Antibody variants against a Rhizoctonia solani inhibitor I9 domain protein

The target, an inhibitor I9 domain-containing protein (possibly just one domain of it): MQASGRVPISRAGDSAIPGTYIVTLKPDCNLKSHLDSMKQTHQDATPSQFQVIHEFDILKGYQAKLGGPVLDHLTQRNDVKAIVEERRGTLDGIDALDGGY

The starting antibody Fv: VH: EVKLVESGGGLVQPGGSLKLSCATSGFTFGDYNMYWVRQNSEKRLEWVAFISSSGGTIFYADIVKGRFTISRDNAKNTLYLQMSRLKSEDTAMYYCTRAVNHLGKSYFGRGYLADWGQGTLVTVSA VL: DIQMTQTTSSLSASLGDRVTISCRASQDVVIFLNWYQQKPDGTVKLLIFYDDILQSGVPSRFSGSGSGTDYSLTISNLEQEDIATYFCQQNLNLPLTFGGGTKLEIL

This is the structural model for those sequences.
């Protein structure tokens, strides 16, 4: 079944950690197959355009540096559920990278 | 077995102070971010405060900022909430909660509240 | 702030029924939507986190679904122990915010 329309990107505004995103997949999709396809399609991408940082154990998704054409491609894929711009969770300007599990 | 046990609630007059404690066991306390959440008399749940695993990052709900202080003692596996200048709208059951985050340590606000204590009741009444 | 709305404050159903509890967010919460059960004695447990992932030890008759601003908790084959109030909660942004709760009663 074809998806219609683009997957929106949830932007973080002033709290954004630019260039870093979380991508989640639809329930019936395979994470390994998705990543293999992305690596094949974007084998010439720079690390700032495509670099997987962390694959999640418990949910079907990953954290990555994404830019330009790679990000645009993800918005058009049928297997992508959500794309979320990484964000700092601070009320006092403290970096969101200081936290626990 | 994760356990969170709150204490220190009670009846206090407006303008008064209380210090809540949450004794924890069954997990490595220093590895986890912690929250205080309260439930008022209308049964609405409200986030009160957040403290990171190290204690280095702290956030408060606007309605308690300047009056409440969250802290933790990782050596004693205990979370605290110092409440001052209490008002009638602070009347609530106060829950200690452990946040868990499967998205890695870089996600302060993304922890879900995996474990809850039984609560301690704070009543602010003239 | 992201406001969470559960328009149904109480719901009655029979044992064995399938019930659906709705939750609406004032803005897209993507997958950062969680569900909690509060028993009449005040005990709160996590049921579902990140939209549709079932917490360990929660019966499989509970399921979550939704996207964007509209989310649902479904309880199939309702049992007596499911008498509780159910809260949705978003953890996309601080402040963390909860729905007003849906109290479930069994006829």
């Amino acid at each position: 079944m074809q998806a219609s329309g683009r997957v929106p990107i949830s932007r973080a505004g002033d709290s954004a950690i630019p260039g870093t995103y979380i991508v989640t997949l639809k329930p019936d999709c395979n994470l390994k197959s998705h990543l293999d396809s992305m690596k094949q399609t974007h084998q010439d991408a720079t690390p700032s355009q495509f670099q997987v940082i962390h694959e999640f154990d418990i949910l079907k998704g990953y954290q990555a540096k994404l830019g330009g054409p790679v990000l645009d491609h993800l918005t058009q894929r049928n297997d992508v559920k959500a794309i979320v711009e990484e964000r700092r969770g601070t009320l006092d300007g403290i970096d969101a990278l200081d936290g626990g599990y | 077995e994760v356990k969170l046990v709150e204490s220190g609630g009670g009846l206090v007059q407006p303008g008064g102070s209380l210090k809540l404690s949450c004794a924890t066991s069954g997990f490595t306390f220093g590895d986890y971010n912690m929250y205080w959440v309260r439930q008022n008399s209308e049964k609405r749940l409200e986030w009160v405060a957040f403290i990171s695993s190290s204690g280095g990052t702290i956030f408060y709900a606007d309605i308690v900022k300047g009056r409440f202080t969250i802290s933790r003692d990782n050596a004693k596996n205990t979370l605290y909430l110092q409440m001052s200048r209490l008002k009638s709208e602070d009347t609530a059951m106060y829950y200690c909660t452990r946040a868990v985050n499967h998205l890695g340590k870089s996600y302060f606000g993304r922890g879900y509240l995996a474990d809850w204590g039984q609560g301690t009741l704070v009543t602010v009444s003239a | 702030d992201i406001q969470m709305t559960q328009t149904t404050s109480s719901l009655s159903a029979s044992l064995g029924d399938r019930v659906t509890i709705s939750c609406r967010a004032s803005q897209d919460v993507v997958i950062f939507l969680n569900w909690y059960q509060q028993k009449p004695d005040g005990t709160v447990k996590l049921l579902i986190f990140y939209d549709d992932i079932l917490q360990s030890g929660v019966p499989s008759r509970f399921s979550g679904s939704g996207s964007g601003t509209d989310y649902s908790l479904t309880i199939s084959n309702l049992e007596q122990e499911d008498i509780a109030t159910y809260f949705c909660q978003q953890n996309l942004n601080l402040p963390l915010t909860f729905g007003g709760g849906t109290k479930l009663e069994i006829l």

At the outset, the heavy chain meets the target's C-terminal stretch and, through CDR-H3, the loop bearing F56, I58 and L59. The light chain reaches that loop too, along with K81, V84 and R87. Numbering is sequential along each chain, and residues not called heavy or light belong to the target. Every structure and outcome here is computed; nothing has been measured. Each variant is built on the template, the best design so far, and compared with it.

1. Heavy I58K/H102W changes a residue with no lasting contact and a histidine resting against target I58. The variant comes out level in the prediction. The antibody repositions and heavy W102 covers I22, F56 and L59, but CDR-H1 loses its hold on G99 and Y101, which may cancel the hydrophobic gain.

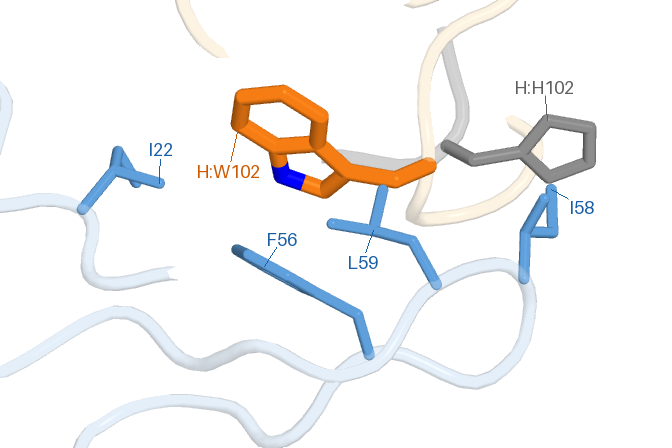
Heavy H102W with I22, F56, I58 and L59, the old side chain in gray, the new in orange and the target in blue. Dashes in these pictures mark polar contacts in a single prediction; some don't hold up in repeat predictions, and the text doesn't count them.

2. Heavy F59W/Y107I replaces a ring lying along G89, T90 and L91 and a tyrosine hydrogen-bonded to E86. The prediction is essentially unchanged. In an altered pose, heavy W59 only grazes L91, while heavy I107 finds I22, F56 and Q63, apparently trading one set of contacts for another.

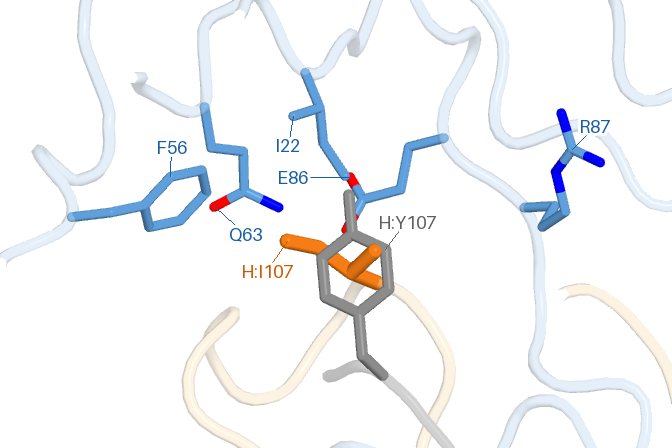
Heavy Y107I with I22, F56, Q63, E86 and R87.

3. In heavy D31W/T57K, the aspartate had a backbone hydrogen bond to Y101, and the threonine touched I94 and bonded to D98. The result is a predicted tie. Heavy W31 leans on Y101 and heavy K57 keeps I94, but both bonds go, perhaps offset by new contacts elsewhere.

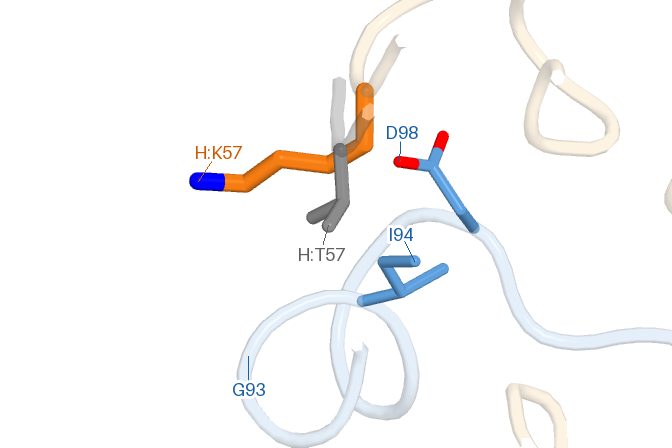
Heavy T57K with G93, I94 and D98.

4. Light L92Y/N93T alters two neighbors of R87, the leucine lying against it and the asparagine hydrogen-bonding to it. This pair comes out behind in the prediction. No reliable pose emerges, so the contacts cannot say why.

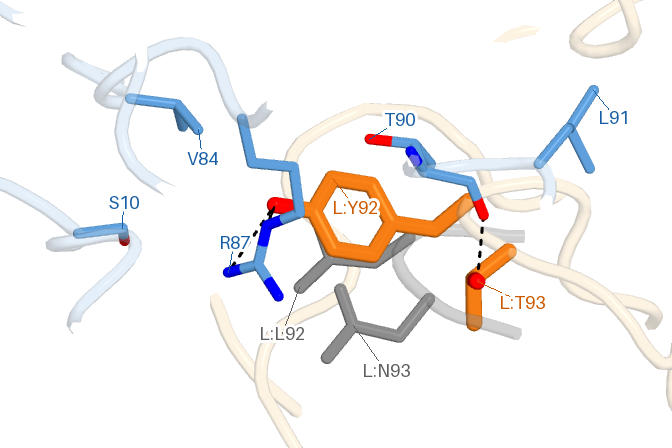
Light L92Y/N93T with S10, V84, R87, T90 and L91.

5. Heavy F59R with light D52R puts arginines in place of the ring along G89 to L91 and a salt-bridge partner of K81. The prediction puts it behind, with no trustworthy pose. Repulsion from K81 is plausible, as is the loss of hydrophobic packing.

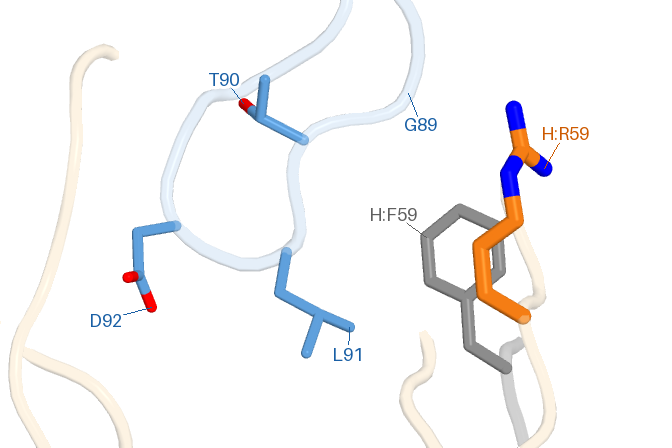
Heavy F59R with G89, T90, L91 and D92.

6. Heavy L103Q/Y107R with light D51R changes residues touching F56 and L59, E86, and K81, respectively. It falls behind in the prediction, and its placement is uncertain. A polar group on the hydrophobic patch or a positive charge beside K81 could each be responsible.

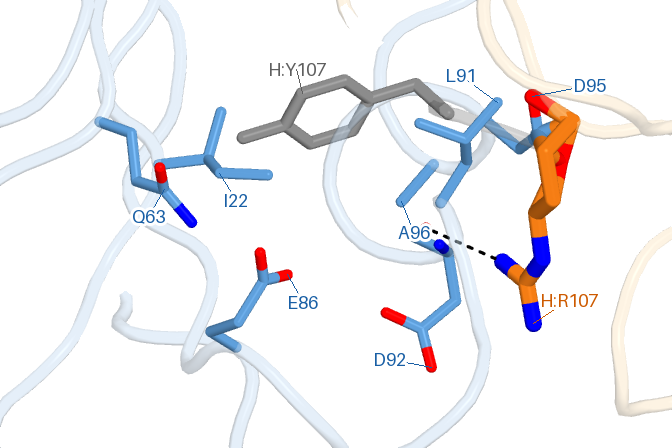
Heavy Y107R with I22, Q63, E86, L91, D92, D95 and A96.

7. Heavy G109T with light D52Y replaces a glycine without stable contacts and an aspartate paired with K81. The variant comes out ahead in the prediction and becomes the template. Heavy T109 just brushes A96, while light Y52 lies against P27 and K81. With light D51 available to pair with the lysine, a ring may be more useful here than another acid, though neither mutation is tested alone.

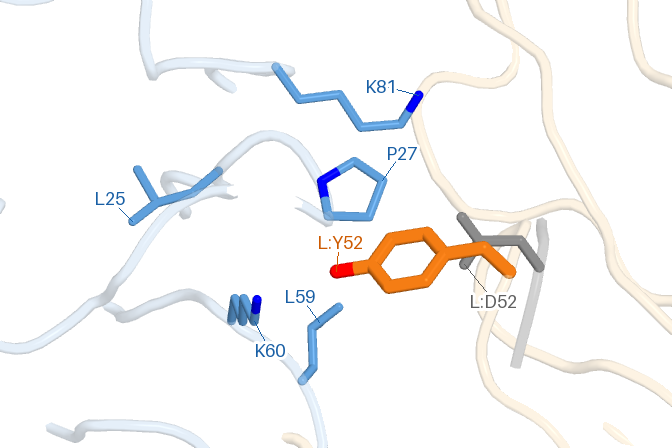
Light D52Y with L25, P27, L59, K60 and K81.

8. Heavy H102E with light L92F changes the histidine on I58 and a leucine now only skimming R87. It draws level in the prediction. Heavy E102 touches F56 and I58 and bonds to the backbone of D57 and I58, as suits a carboxylate facing loop amides. Light F92 grazes S10 and R87. Why the new bonds bring no gain is unclear.

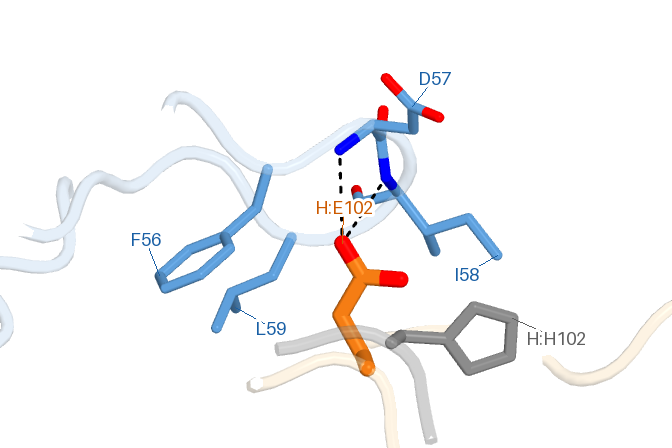
Heavy H102E with F56, D57, I58 and L59.

9. Heavy H102E/R110Y with light L92F repeats that pair and also replaces an arginine that originally lay near R87 but now has no persistent contact. This comes out ahead in the prediction, and all three mutations enter the template. Heavy Y110 only brushes L91, but light F92 settles against R87 with a backbone hydrogen bond, and CDR-H2 gains bonds to D95. Comparison with variant 8 credits heavy R110Y in this background, perhaps for removing a positive charge near R87.

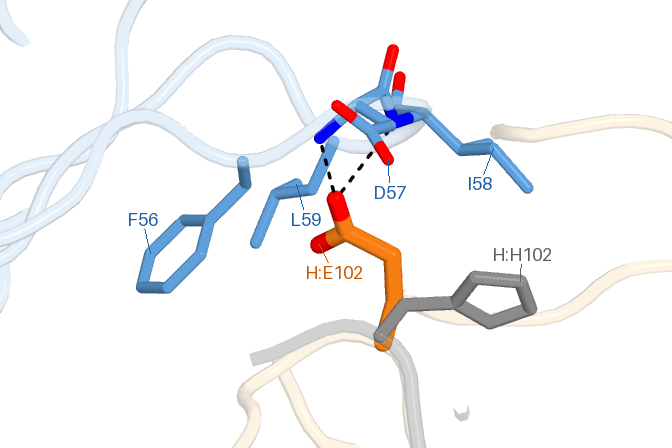
Heavy H102E, in the triple variant, with F56, D57, I58 and L59.

10. Light I53T/N93K changes an isoleucine against I58 and L59 and the asparagine bonded to R87. The prediction hardly moves. The antibody resettles, with light T53 keeping only I58 and light K93 disengaged. Heavy L103 picks up I22, which may compensate.

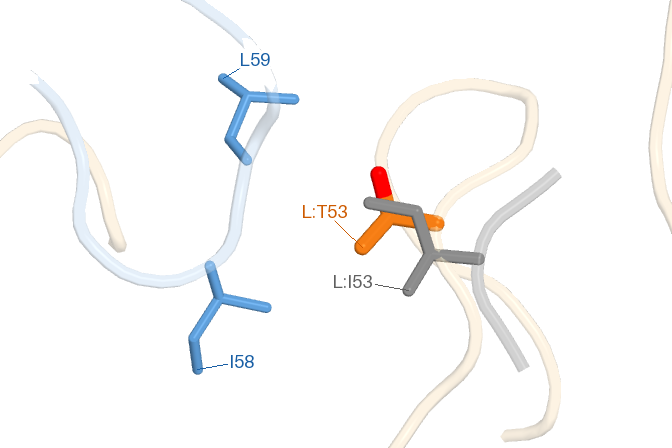
Light I53T with I58 and L59.

11. Heavy D31S/T57S replaces an aspartate grazing Y101 and a threonine whose backbone bonds to D95. The variant comes out even in the prediction. Heavy S31 brushes G99 and heavy S57 brushes T90, L91 and D92, suggesting that the old contacts contribute little.

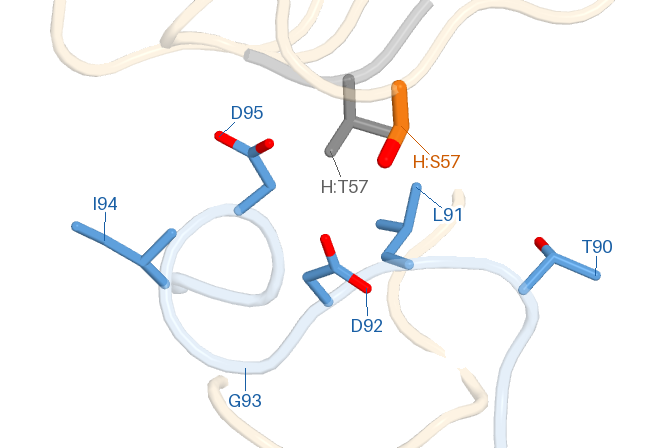
Heavy T57S with T90, L91, D92, G93, I94 and D95.

12. Heavy D31L/T57H with light I31Y revisits those positions and changes an isoleucine against L59 and K81. It ends up behind in the prediction. Heavy L31 loses touch and heavy H57 only skims T90 and L91. Light Y31 bonds to T24 and contacts L59 and A82, but leaves K81. The contacts point to no clear culprit.

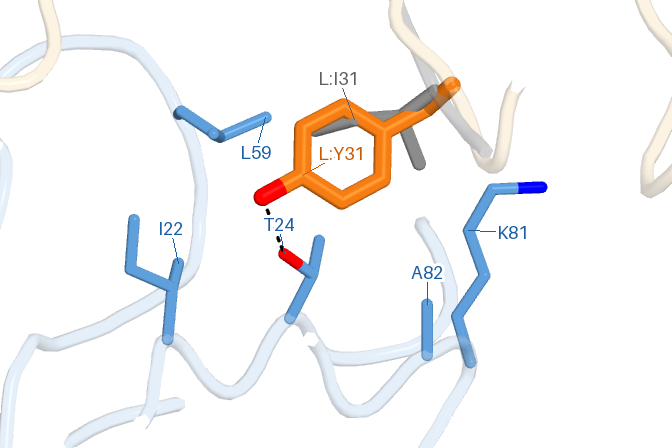
Light I31Y with I22, T24, L59, K81 and A82.

13. Heavy T57S/F108I changes the threonine bonded to D95 and a phenylalanine against I22, V84 and R87. The prediction places it ahead, making it the template. In a rearranged pose, heavy S57 bonds to D92, and heavy I108 lies along T90 and L91, pairing backbones with T90. Heavy L103 gains I22, heavy Y107 bonds to E86, and heavy Y110 to R87. Since the serine brought no gain in variant 11, the smaller residue at heavy 108 probably lets CDR-H3 reseat, though it is never tried alone.

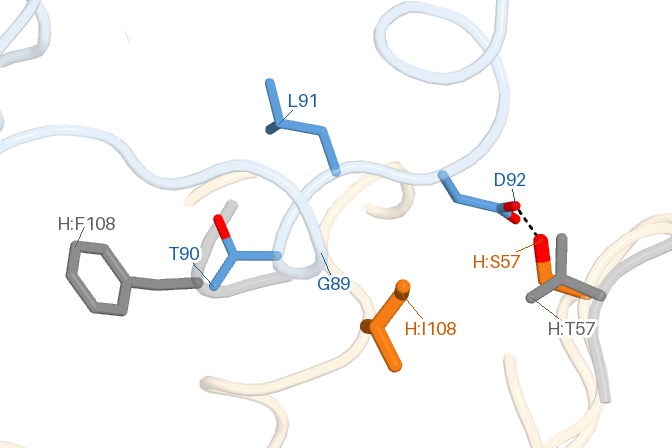
Heavy F108I/T57S with G89, T90, L91 and D92, the old binder superposed on the new pose.

14. Heavy L103F with light Y50F alters the leucine on I22 and F56 and a tyrosine on L59. The variant comes out behind in the prediction. Both new rings touch L59, and heavy F103 keeps the leucine's partners, but heavy E102 loses contact with D57 and light V30 with V84. The added bulk may displace its neighbor, although the missing light-chain hydroxyl could also matter.

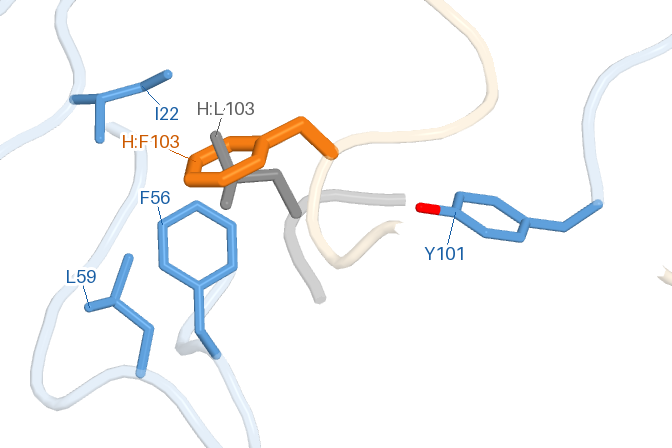
Heavy L103F with I22, F56, L59 and Y101.

15. Heavy Y107F/Y110I changes two tyrosines. The first touches I22, E86, T90 and L91 and bonds to Q63 and E86; the second touches T90 and bonds to R87. The prediction puts this far behind. The antibody moves, leaving heavy F107 grazing E86, R87 and T90, and heavy I110 on L91. Neither has a hydroxyl, and this pose probably relies on the lost bonds, whereas the starting design tolerated isoleucine at heavy 107.

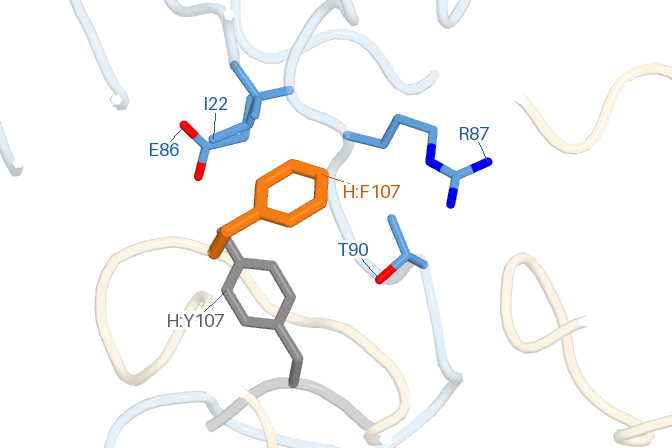
Heavy Y107F with I22, E86, R87 and T90, the old binder superposed on the new pose.

16. Heavy S57I/L103Y replaces the serine bonded to D92 and the leucine on I22 and F56. It comes out far behind in the prediction. Heavy I57 moves to D95 and A96. Heavy Y103 adds L59, but heavy E102 loses F56 and D57, including its bond to the D57 backbone. As in variant 14, a ring seems to crowd the glutamate, and losing the D92 bond may add to the cost.

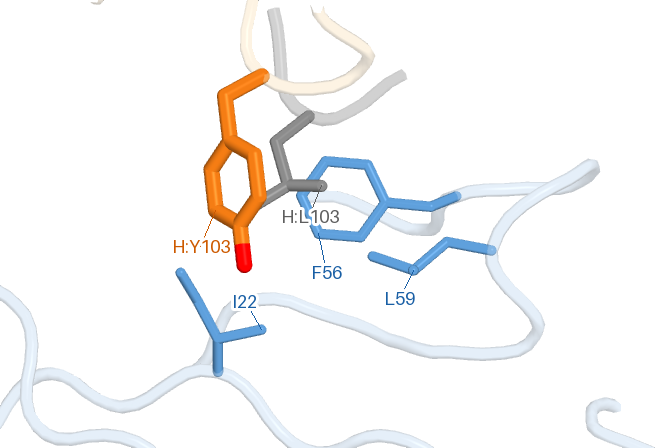
Heavy L103Y with I22, F56 and L59.

17. Heavy S106G with light N93S changes a serine pairing backbones with D92 and the asparagine bonded to R87. The variant is level in the prediction, so the template stands. Both bonds survive, presumably because the first needs no side chain and serine can still supply the second.

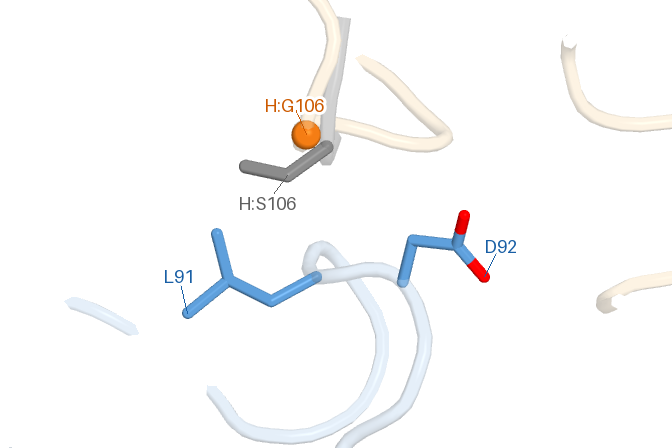
Heavy S106G with L91 and D92.

The best design is variant 13, carrying heavy T57S/H102E/F108I/G109T/R110Y and light D52Y/L92F. It comes out far ahead of the start in the prediction, with a confidently modelled interface.

Its sequence: VH: EVKLVESGGGLVQPGGSLKLSCATSGFTFGDYNMYWVRQNSEKRLEWVAFISSSGGSIFYADIVKGRFTISRDNAKNTLYLQMSRLKSEDTAMYYCTRAVNELGKSYITYGYLADWGQGTLVTVSA VL: DIQMTQTTSSLSASLGDRVTISCRASQDVVIFLNWYQQKPDGTVKLLIFYDYILQSGVPSRFSGSGSGTDYSLTISNLEQEDIATYFCQQNFNLPLTFGGGTKLEIL

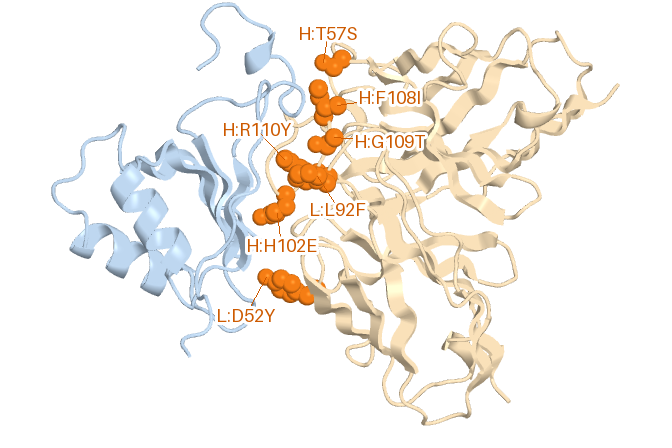
The final complex, target in pale blue and binder in pale orange, with side chains that differ from the start as orange spheres.

The predictions favor an interface centered on CDR-H3. Heavy E102 bonds to the backbone of D57, I58 and L59, beside a moderately sized aliphatic residue, heavy L103, on I22 and F56. Tyrosines at heavy 107 and 110 offer hydrogen bonds to Q63, E86 and R87. Heavy 106 and 108 pair backbones with D92 and T90, with isoleucine preferred at 108, and a small polar residue at heavy 57 reaches D92. On the light chain, hydrophobic side chains at 31, 49, 50 and 53 cover I58 and L59, an acid at 51 and a ring at 52 flank K81, and F92 lies against R87. Light 93 is more forgiving.

The changes to avoid, though mostly seen in combinations, are arginines near K81 or R87, aromatic or polar replacements for heavy L103, and removing both CDR-H3 tyrosine hydroxyls.